User: The target is a response regulatory domain-containing protein from Rhizobium, and the binder is a nanobody.

Target sequence: MRILLVEDNILLGGALQEHLSSMGWDVIWVTGYRLGADILCRMSFDIICLDRRLPDGDGFDLLRRGLARCPTIIMSAFDQLSDRLEAKRLGAADYLIKPFRLEKLTHRIGLLAGLEPSRVPALSPSRP

Starting design: DVQLVESGGGLVQPGGSLRLSCAYSGSSIKFIALDWYRQAPGKERELVAGILFDKYGYADSTNYADSVKGRFTISRDSAKNTVYLQMNSLKPEDTAVYYCNAIAQRNRPLEPYWGQGTQVTVSS

Backbone model:
Amino acid sequence: MRILLVEDNILLGGALQEHLSSMGWDVIWVTGYRLGADILCRMSFDIICLDRRLPDGDGFDLLRRGLARCPTIIMSAFDQLSDRLEAKRLGAADYLIKPFRLEKLTHRIGLLAGLEPSRVPALSPSRP
Amino acid sequence: DVQLVESGGGLVQPGGSLRLSCAYSGSSIKFIALDWYRQAPGKERELVAGILFDKYGYADSTNYADSVKGRFTISRDSAKNTVYLQMNSLKPEDTAVYYCNAIAQRNRPLEPYWGQGTQVTVSS
Repeated sequence: MRILLVEDNILLGGALQEHLSSMGWDVIWVTGYRLGADILCRMSFDIICLDRRLPDGDGFDLLRRGLARCPTIIMSAFDQLSDRLEAKRLGAADYLIKPFRLEKLTHRIGLLAGLEPSRVPALSPSRP
Repeated sequence: DVQLVESGGGLVQPGGSLRLSCAYSGSSIKFIALDWYRQAPGKERELVAGILFDKYGYADSTNYADSVKGRFTISRDSAKNTVYLQMNSLKPEDTAVYYCNAIAQRNRPLEPYWGQGTQVTVSS
């Protein structure tokens, strides 16, 4: 399974890439909109993890341009209703509010990819 | 740092052939793509041919612009750290500066690397 990670924060992006790679997934990590768009024109992905705010553009524009042709998880520091509604309108599969546990992301990816439950670590109890 | 150096450009008559070389260097390179682009005067840079790599670093597939299919062939000699573009049946519209490009993950985030370019001129 190949994942595009679009995240400009080096500490978070590095932790995400390492954690997702530990699941045996092939993780391509970009830190900006333009390179993300270029890569999406060249390669197919099974999942996209996409930060909305990027130094050189709006991550939602990858969805608006139709470049995100697979399940896309939005990662955002803000939980505004307008942003959630726009993400849904653009076809995002999920919307995660930062900060989140790394295991929450791997769990959501596993569900979207239809993986066997044994390959998707359970979340620690009681959180949505 | 990934370094790319193109060579093999020149002046050729229509119908002729050229082989471009791109020598790449750098340690611990995980390639995602090795590509040839071109830019004609007054035009935007466009992808000509590319090699995509799998997660193990092996060449997975090749792709070509429609305008060069059947005439151009991309290949790689990994022992020589060189990617080639064999250009046959050249036409005046193939006149451009040709660039080697690598997309690689050396320091975790993906980074594109470009060569300086080599001029190809197809003229009678």

How does this design sit on the target?

Reply: Its CDR3 lies along a target strand, with a backbone hydrogen bond between binder L110 and target W29. Binder I32, I103, P109 and L110 cover a largely hydrophobic patch that includes target I28, W29, V30, L35 and I39. Binder K30 and D35 form salt bridges with target D26 and R42, respectively. Numbering runs sequentially along each chain, without an antibody scheme. All structures and outcomes here are computed, and none has been measured.

User: Is predicted binding gained or reduced with R108->G and P112->E in the binder?

Reply: Gained. In CDR3, P112 only grazes target L35, whereas glutamate forms a salt bridge with target R34, despite lying near the negative target D38. Position 108 brushes target Q17 and W29 before and after. The new charge pair plausibly helps, but neither mutation is tested alone. This candidate becomes the working design.

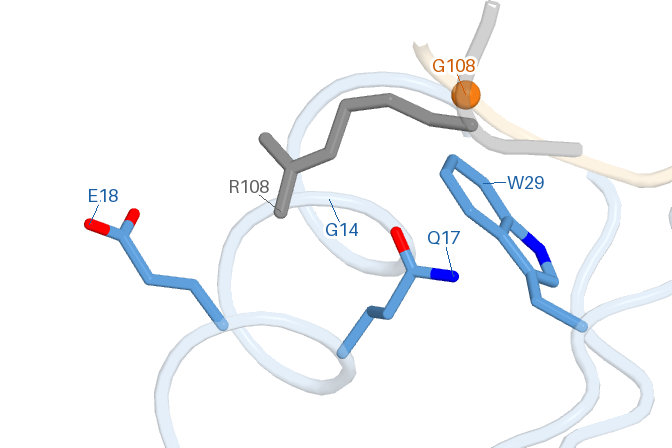
R108->G is shown near target Q17 and W29, with the old side chain gray, the new one orange and target residues blue. Each close-up shows one of several predicted models, with close polar atoms joined by dashes; the discussion ignores those that don't recur across predictions.

User: Does the S28->G candidate show enhanced predicted affinity over the working design?

Reply: No, comparable. Neither serine nor glycine at this CDR1 position keeps a contact with the target. Binder L52 picks up target M43 without evident benefit, and the mutation is not kept.

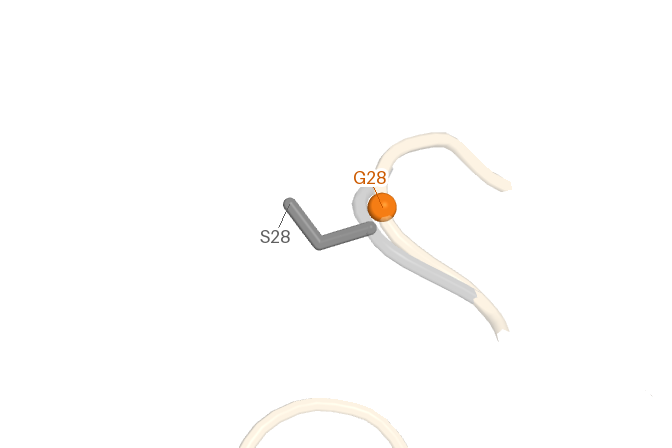
S28->G is shown with no target residue close enough to draw.

User: State how L52->M alters the modelled interaction between binder and target.

Reply: It leaves the interaction essentially unaltered. In CDR2, leucine rests against target R42, and the longer methionine also reaches target M43. That extra hydrophobic contact appears to add little, so L52 stays.

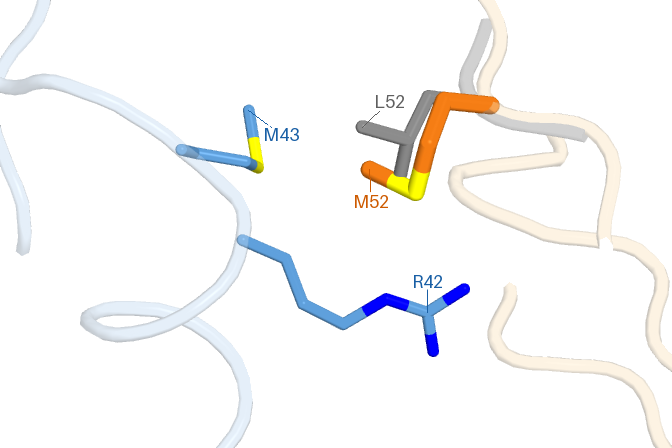
L52->M is shown beside target R42 and M43.

User: Is K30->N expected to make this a weaker binder?

Reply: Not weaker, just equivalent. In the working design, K30 of CDR1 has only a glancing contact with target D26, so there is probably little to lose when asparagine lets go. The backbone of binder G108 gains a hydrogen bond to target Q17, but the working design stands.

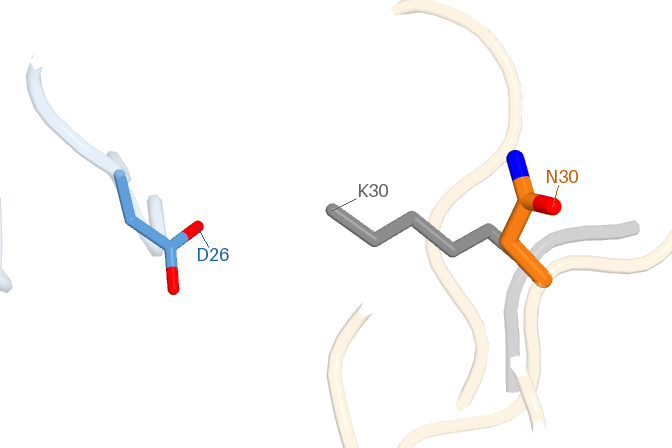
K30->N is shown near target D26.

User: Do Q105->N and P109->T sacrifice predicted binding strength?

Reply: Yes, a great deal. In CDR3, Q105 skims target Q17, while P109 sits against target W29 and T31. The candidate cannot be placed reliably on the target, so its contacts are unknown. Proline's ring may both supply surface and hold the loop in shape, though either mutation could be responsible. Both are dropped.

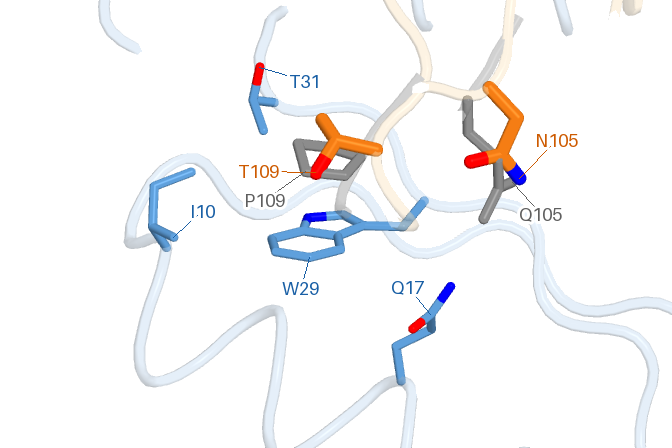
Q105->N and P109->T are shown with target I10, Q17, W29 and T31.

User: Is computed binding gained or reduced with K55->I and L110->V?

Reply: Neither; it's about unchanged. Isoleucine at CDR2 position 55 lies against target D26, as lysine does. Valine at 110 preserves the backbone bond to target W29 and the contact with V30, trading target I28 and I39 for packing against W29 and L35. The exchange looks roughly even, and neither mutation is kept.

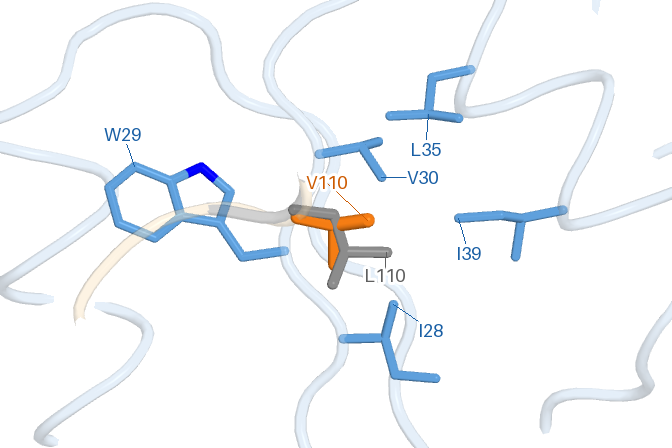
L110->V is shown among target I28, W29, V30, L35 and I39.

User: Does L110->Y give enhanced predicted affinity over the working design?

Reply: Yes, enhanced. Tyrosine retains the contact with target I28 and the backbone bond to W29, while giving up target V30 and I39. Meanwhile, binder I32 settles against target I28 and I39. The aromatic ring may suit this strand while letting neighbouring side chains fit better. Y110 joins the working design.

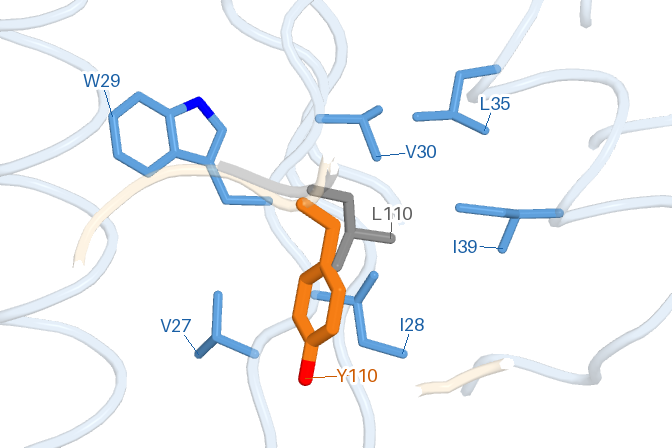
L110->Y is shown with target I28, W29, V30 and I39.

User: State how I32->Y with A33->F alters the predicted interaction.

Reply: It is greatly diminished. In CDR1, Y32 keeps target I28 but exchanges target I39 for M43. F33 presses against target R42 and M43, where alanine hardly reaches R42. Two large rings may be too much for this part of the interface, although their separate effects are unknown. Neither is carried forward.

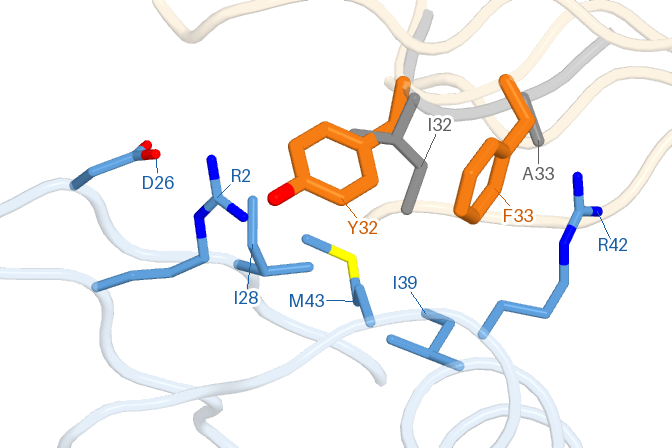
I32->Y and A33->F are shown with target I28, I39, R42 and M43.

User: Does G108->Y make this a weaker binder in the predictions?

Reply: Yes, a weaker binder. Glycine only brushes target W29, whereas tyrosine lies against target Q17 and W29, so the contacts alone don't explain the loss. Glycine permits backbone angles that other residues resist, which CDR3 may need here. G108 stays.

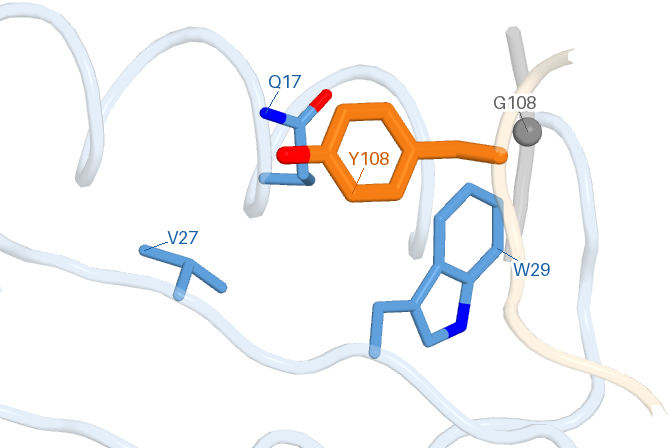
G108->Y is shown near target Q17, V27 and W29.

User: Do P109->N and Y110->M sacrifice modelled binding strength?

Reply: Yes, severely. The working design sets P109 against target W29 and T31, and Y110 against target I28, but no dependable bound arrangement emerges for this candidate. Both candidates that replace P109 share that fate, which suggests the proline matters, though each carries another mutation. The pair is discarded.

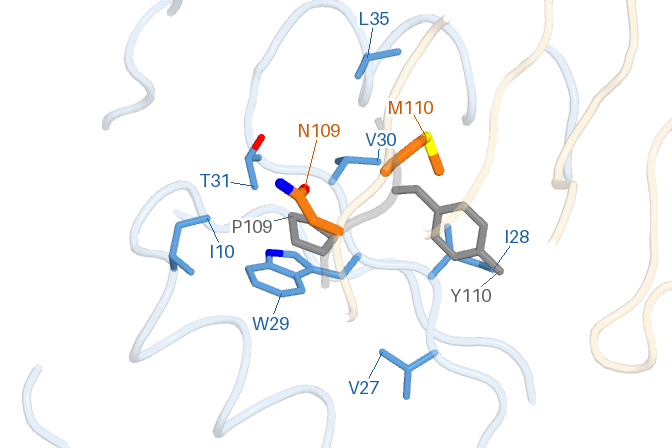
P109->N and Y110->M are shown with target I28, W29 and T31.

User: Is predicted binding gained or reduced with L52->E and E111->L?

Reply: Reduced. E52 turns a faint contact with target R42 into a salt bridge, and L111 in CDR3 remains peripheral, skimming target T31 and L35. Binder K55 loses target D26. Since binder D35 already pairs with target R42, a second acid may not repay the cost of shedding water, but the mutations are not separated. Neither is kept.

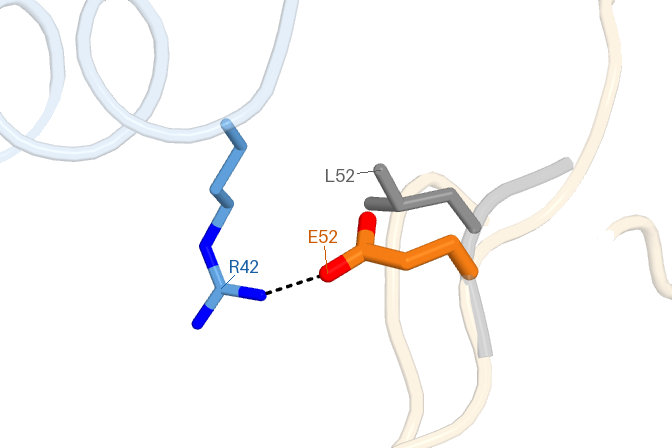
L52->E is shown beside target R42.

User: Does the candidate with D35->Q and E112->W show enhanced computed affinity?

Reply: No, diminished. Binder Q35 offers target R42 a hydrogen bond in place of a salt bridge. W112 spreads over target R34, L35 and D38 but cannot pair with the charge of R34. The added packing seems not to make up for two lost salt bridges to this helix, so both acids stay.

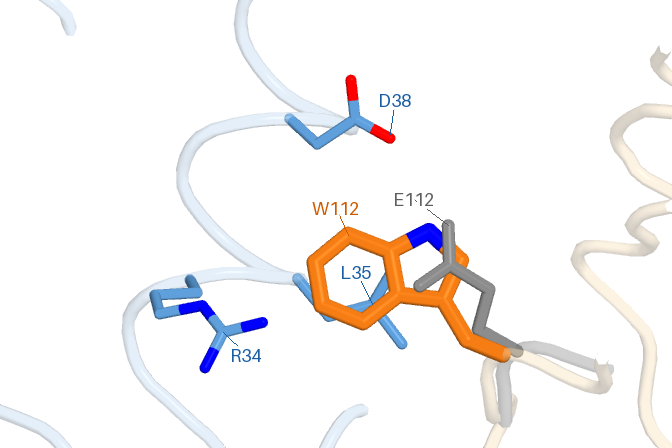
E112->W is shown with target R34, L35 and D38.

User: State how D35->T with Y110->I alters the modelled interaction.

Reply: It is sharply diminished. Threonine reduces the salt bridge with target R42 to a hydrogen bond, and binder Y37 also engages that arginine. I110 makes leucine's former contacts with target I28, V30, L35 and I39, while binder I32 loses target I39. Losing both the charge pair and the tyrosine's fit may account for the drop. The working design is retained.

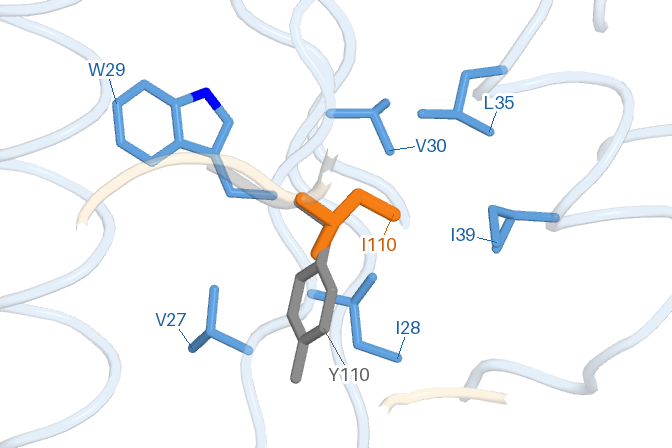
Y110->I is shown among target I28, W29, V30, L35 and I39.

User: Are Y56->K and N107->R expected to make this a weaker binder?

Reply: Not weaker, just equivalent. Neither position 56 in CDR2 nor 107 in CDR3 has a lasting target contact before or after. The new positive charges apparently find no partners, and neither is adopted.

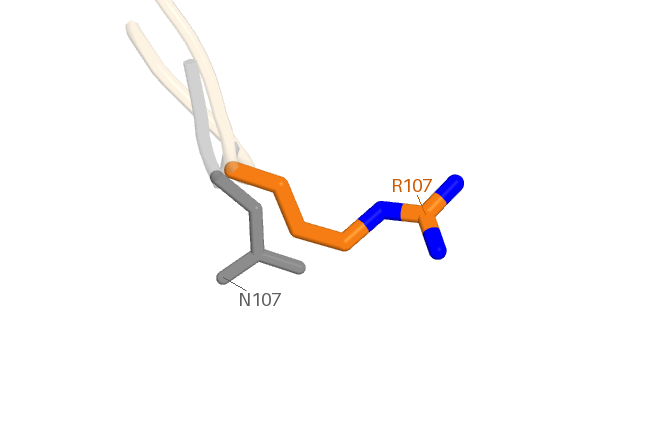
N107->R is shown with no target residue near enough to draw.

User: Do Y56->R and G57->A sacrifice predicted binding strength?

Reply: No, predicted strength improves. Where tyrosine holds no contact, R56 forms a salt bridge with target D46 and a hydrogen bond to target S44. It also lies against target R2, whose like charge may be offset by a new salt bridge from binder D54. A57 stays off the target but could influence the shape of CDR2. Although some packing against target I28 and I39 is lost, both mutations enter the working design.

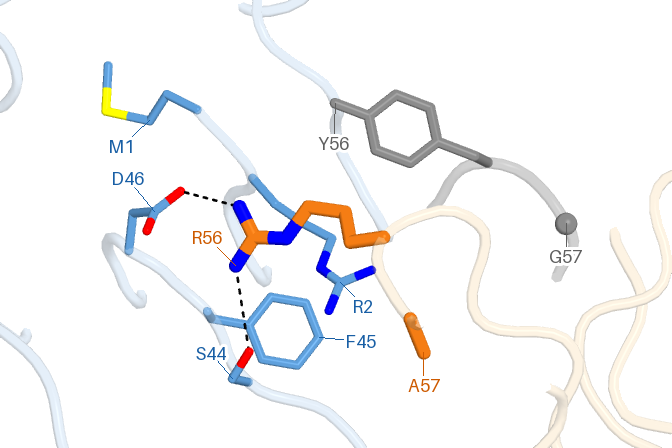
Y56->R and G57->A are shown near target R2, S44 and D46, with the old binder laid onto the new pose.

User: Is modelled binding gained or reduced with R56->L?

Reply: Reduced. Leucine still leans on target R2 and removes the like-charge pairing, but it cannot bond to target S44 or D46. This single mutation suggests that arginine's polar contacts outweigh the repulsion. R56 stays.

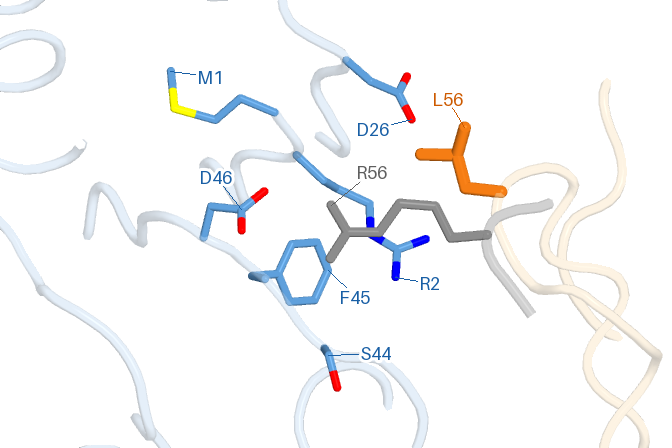
R56->L is shown with target R2, S44 and D46.

User: Does Y110->W give enhanced predicted affinity over the working design?

Reply: No, diminished. Tryptophan keeps target I28 and the backbone bond to W29, and adds packing against W29. Binder E112, however, now lies near the like-charged target D38. The larger ring may shift CDR3 unfavorably, though the contacts don't settle this. Y110 is retained.

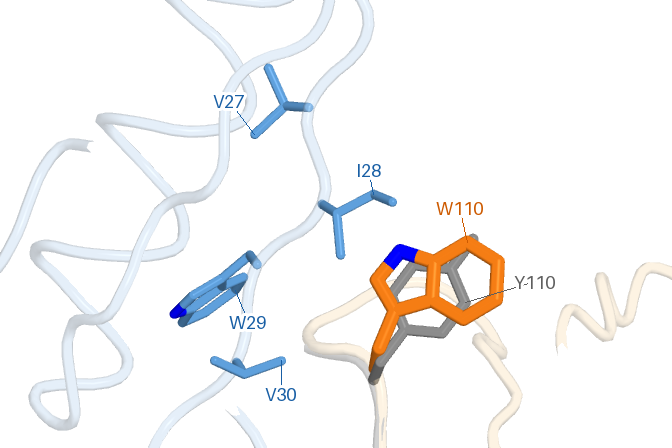
Y110->W is shown beside target V27, I28, W29 and V30.

User: State how R56->Y with Y110->V alters the computed interaction.

Reply: It is diminished. Y56 touches target R2 but loses the bonds to target S44 and D46. V110 keeps its backbone bond while moving from target I28 to W29, V30 and L35. Binder K30 gains a salt bridge with target D26, and binder Q105 hydrogen-bonds to the target strand's backbone, apparently without compensating. Neither mutation is kept.

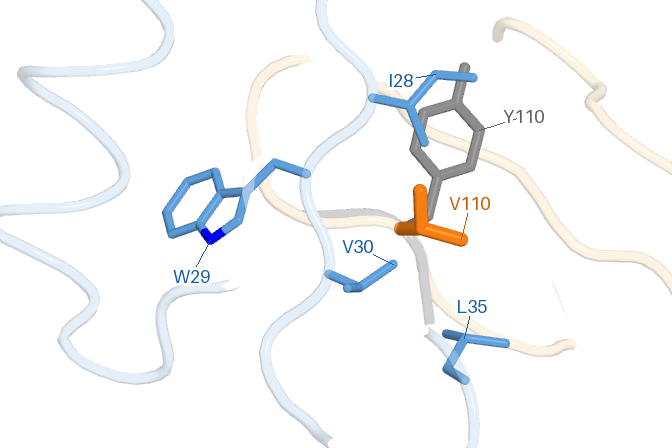
Y110->V is shown with target I28, W29, V30 and L35.

User: Which design comes out best overall?

Reply: The best carries Y56->R, G57->A, R108->G, L110->Y and P112->E. It is predicted to bind far better than the starting design, with a confidently modelled interface.

Final design: DVQLVESGGGLVQPGGSLRLSCAYSGSSIKFIALDWYRQAPGKERELVAGILFDKRAYADSTNYADSVKGRFTISRDSAKNTVYLQMNSLKPEDTAVYYCNAIAQRNGPYEEYWGQGTQVTVSS

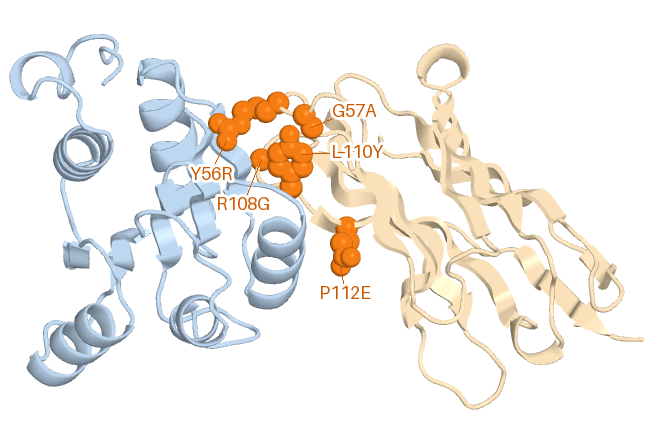
The whole final complex is shown with the target pale blue, the binder pale orange and side chains that differ from the start as orange spheres.

User: What does this target want from a binder?

Reply: The predictions favor a fitted hydrophobic centre surrounded by charge pairs. At the centre, binder Y110 meets target I28 and bonds to the backbone of W29, while binder P109 covers target W29 and T31. Tyrosine outperforms both leucine and tryptophan at 110, and glycine is preferred to tyrosine at 108. The binder's aliphatic I32, I103 and L52 cover target I39, L35 and M43, respectively.

Around that centre, the predictions favor acids at binder 35 and 112, facing target R42 and R34, and arginine at 56, reaching target D46 and S44. Binder D54 and K55 add salt bridges to target R2 and D26.

They disfavor replacing binder P109, neutralizing the acids at 35 and 112, or placing large rings at 32 and 33 together, although those lessons come from paired mutations. Extra contact alone is a poor guide, since bulkier side chains often touch more of this target while lowering predicted affinity.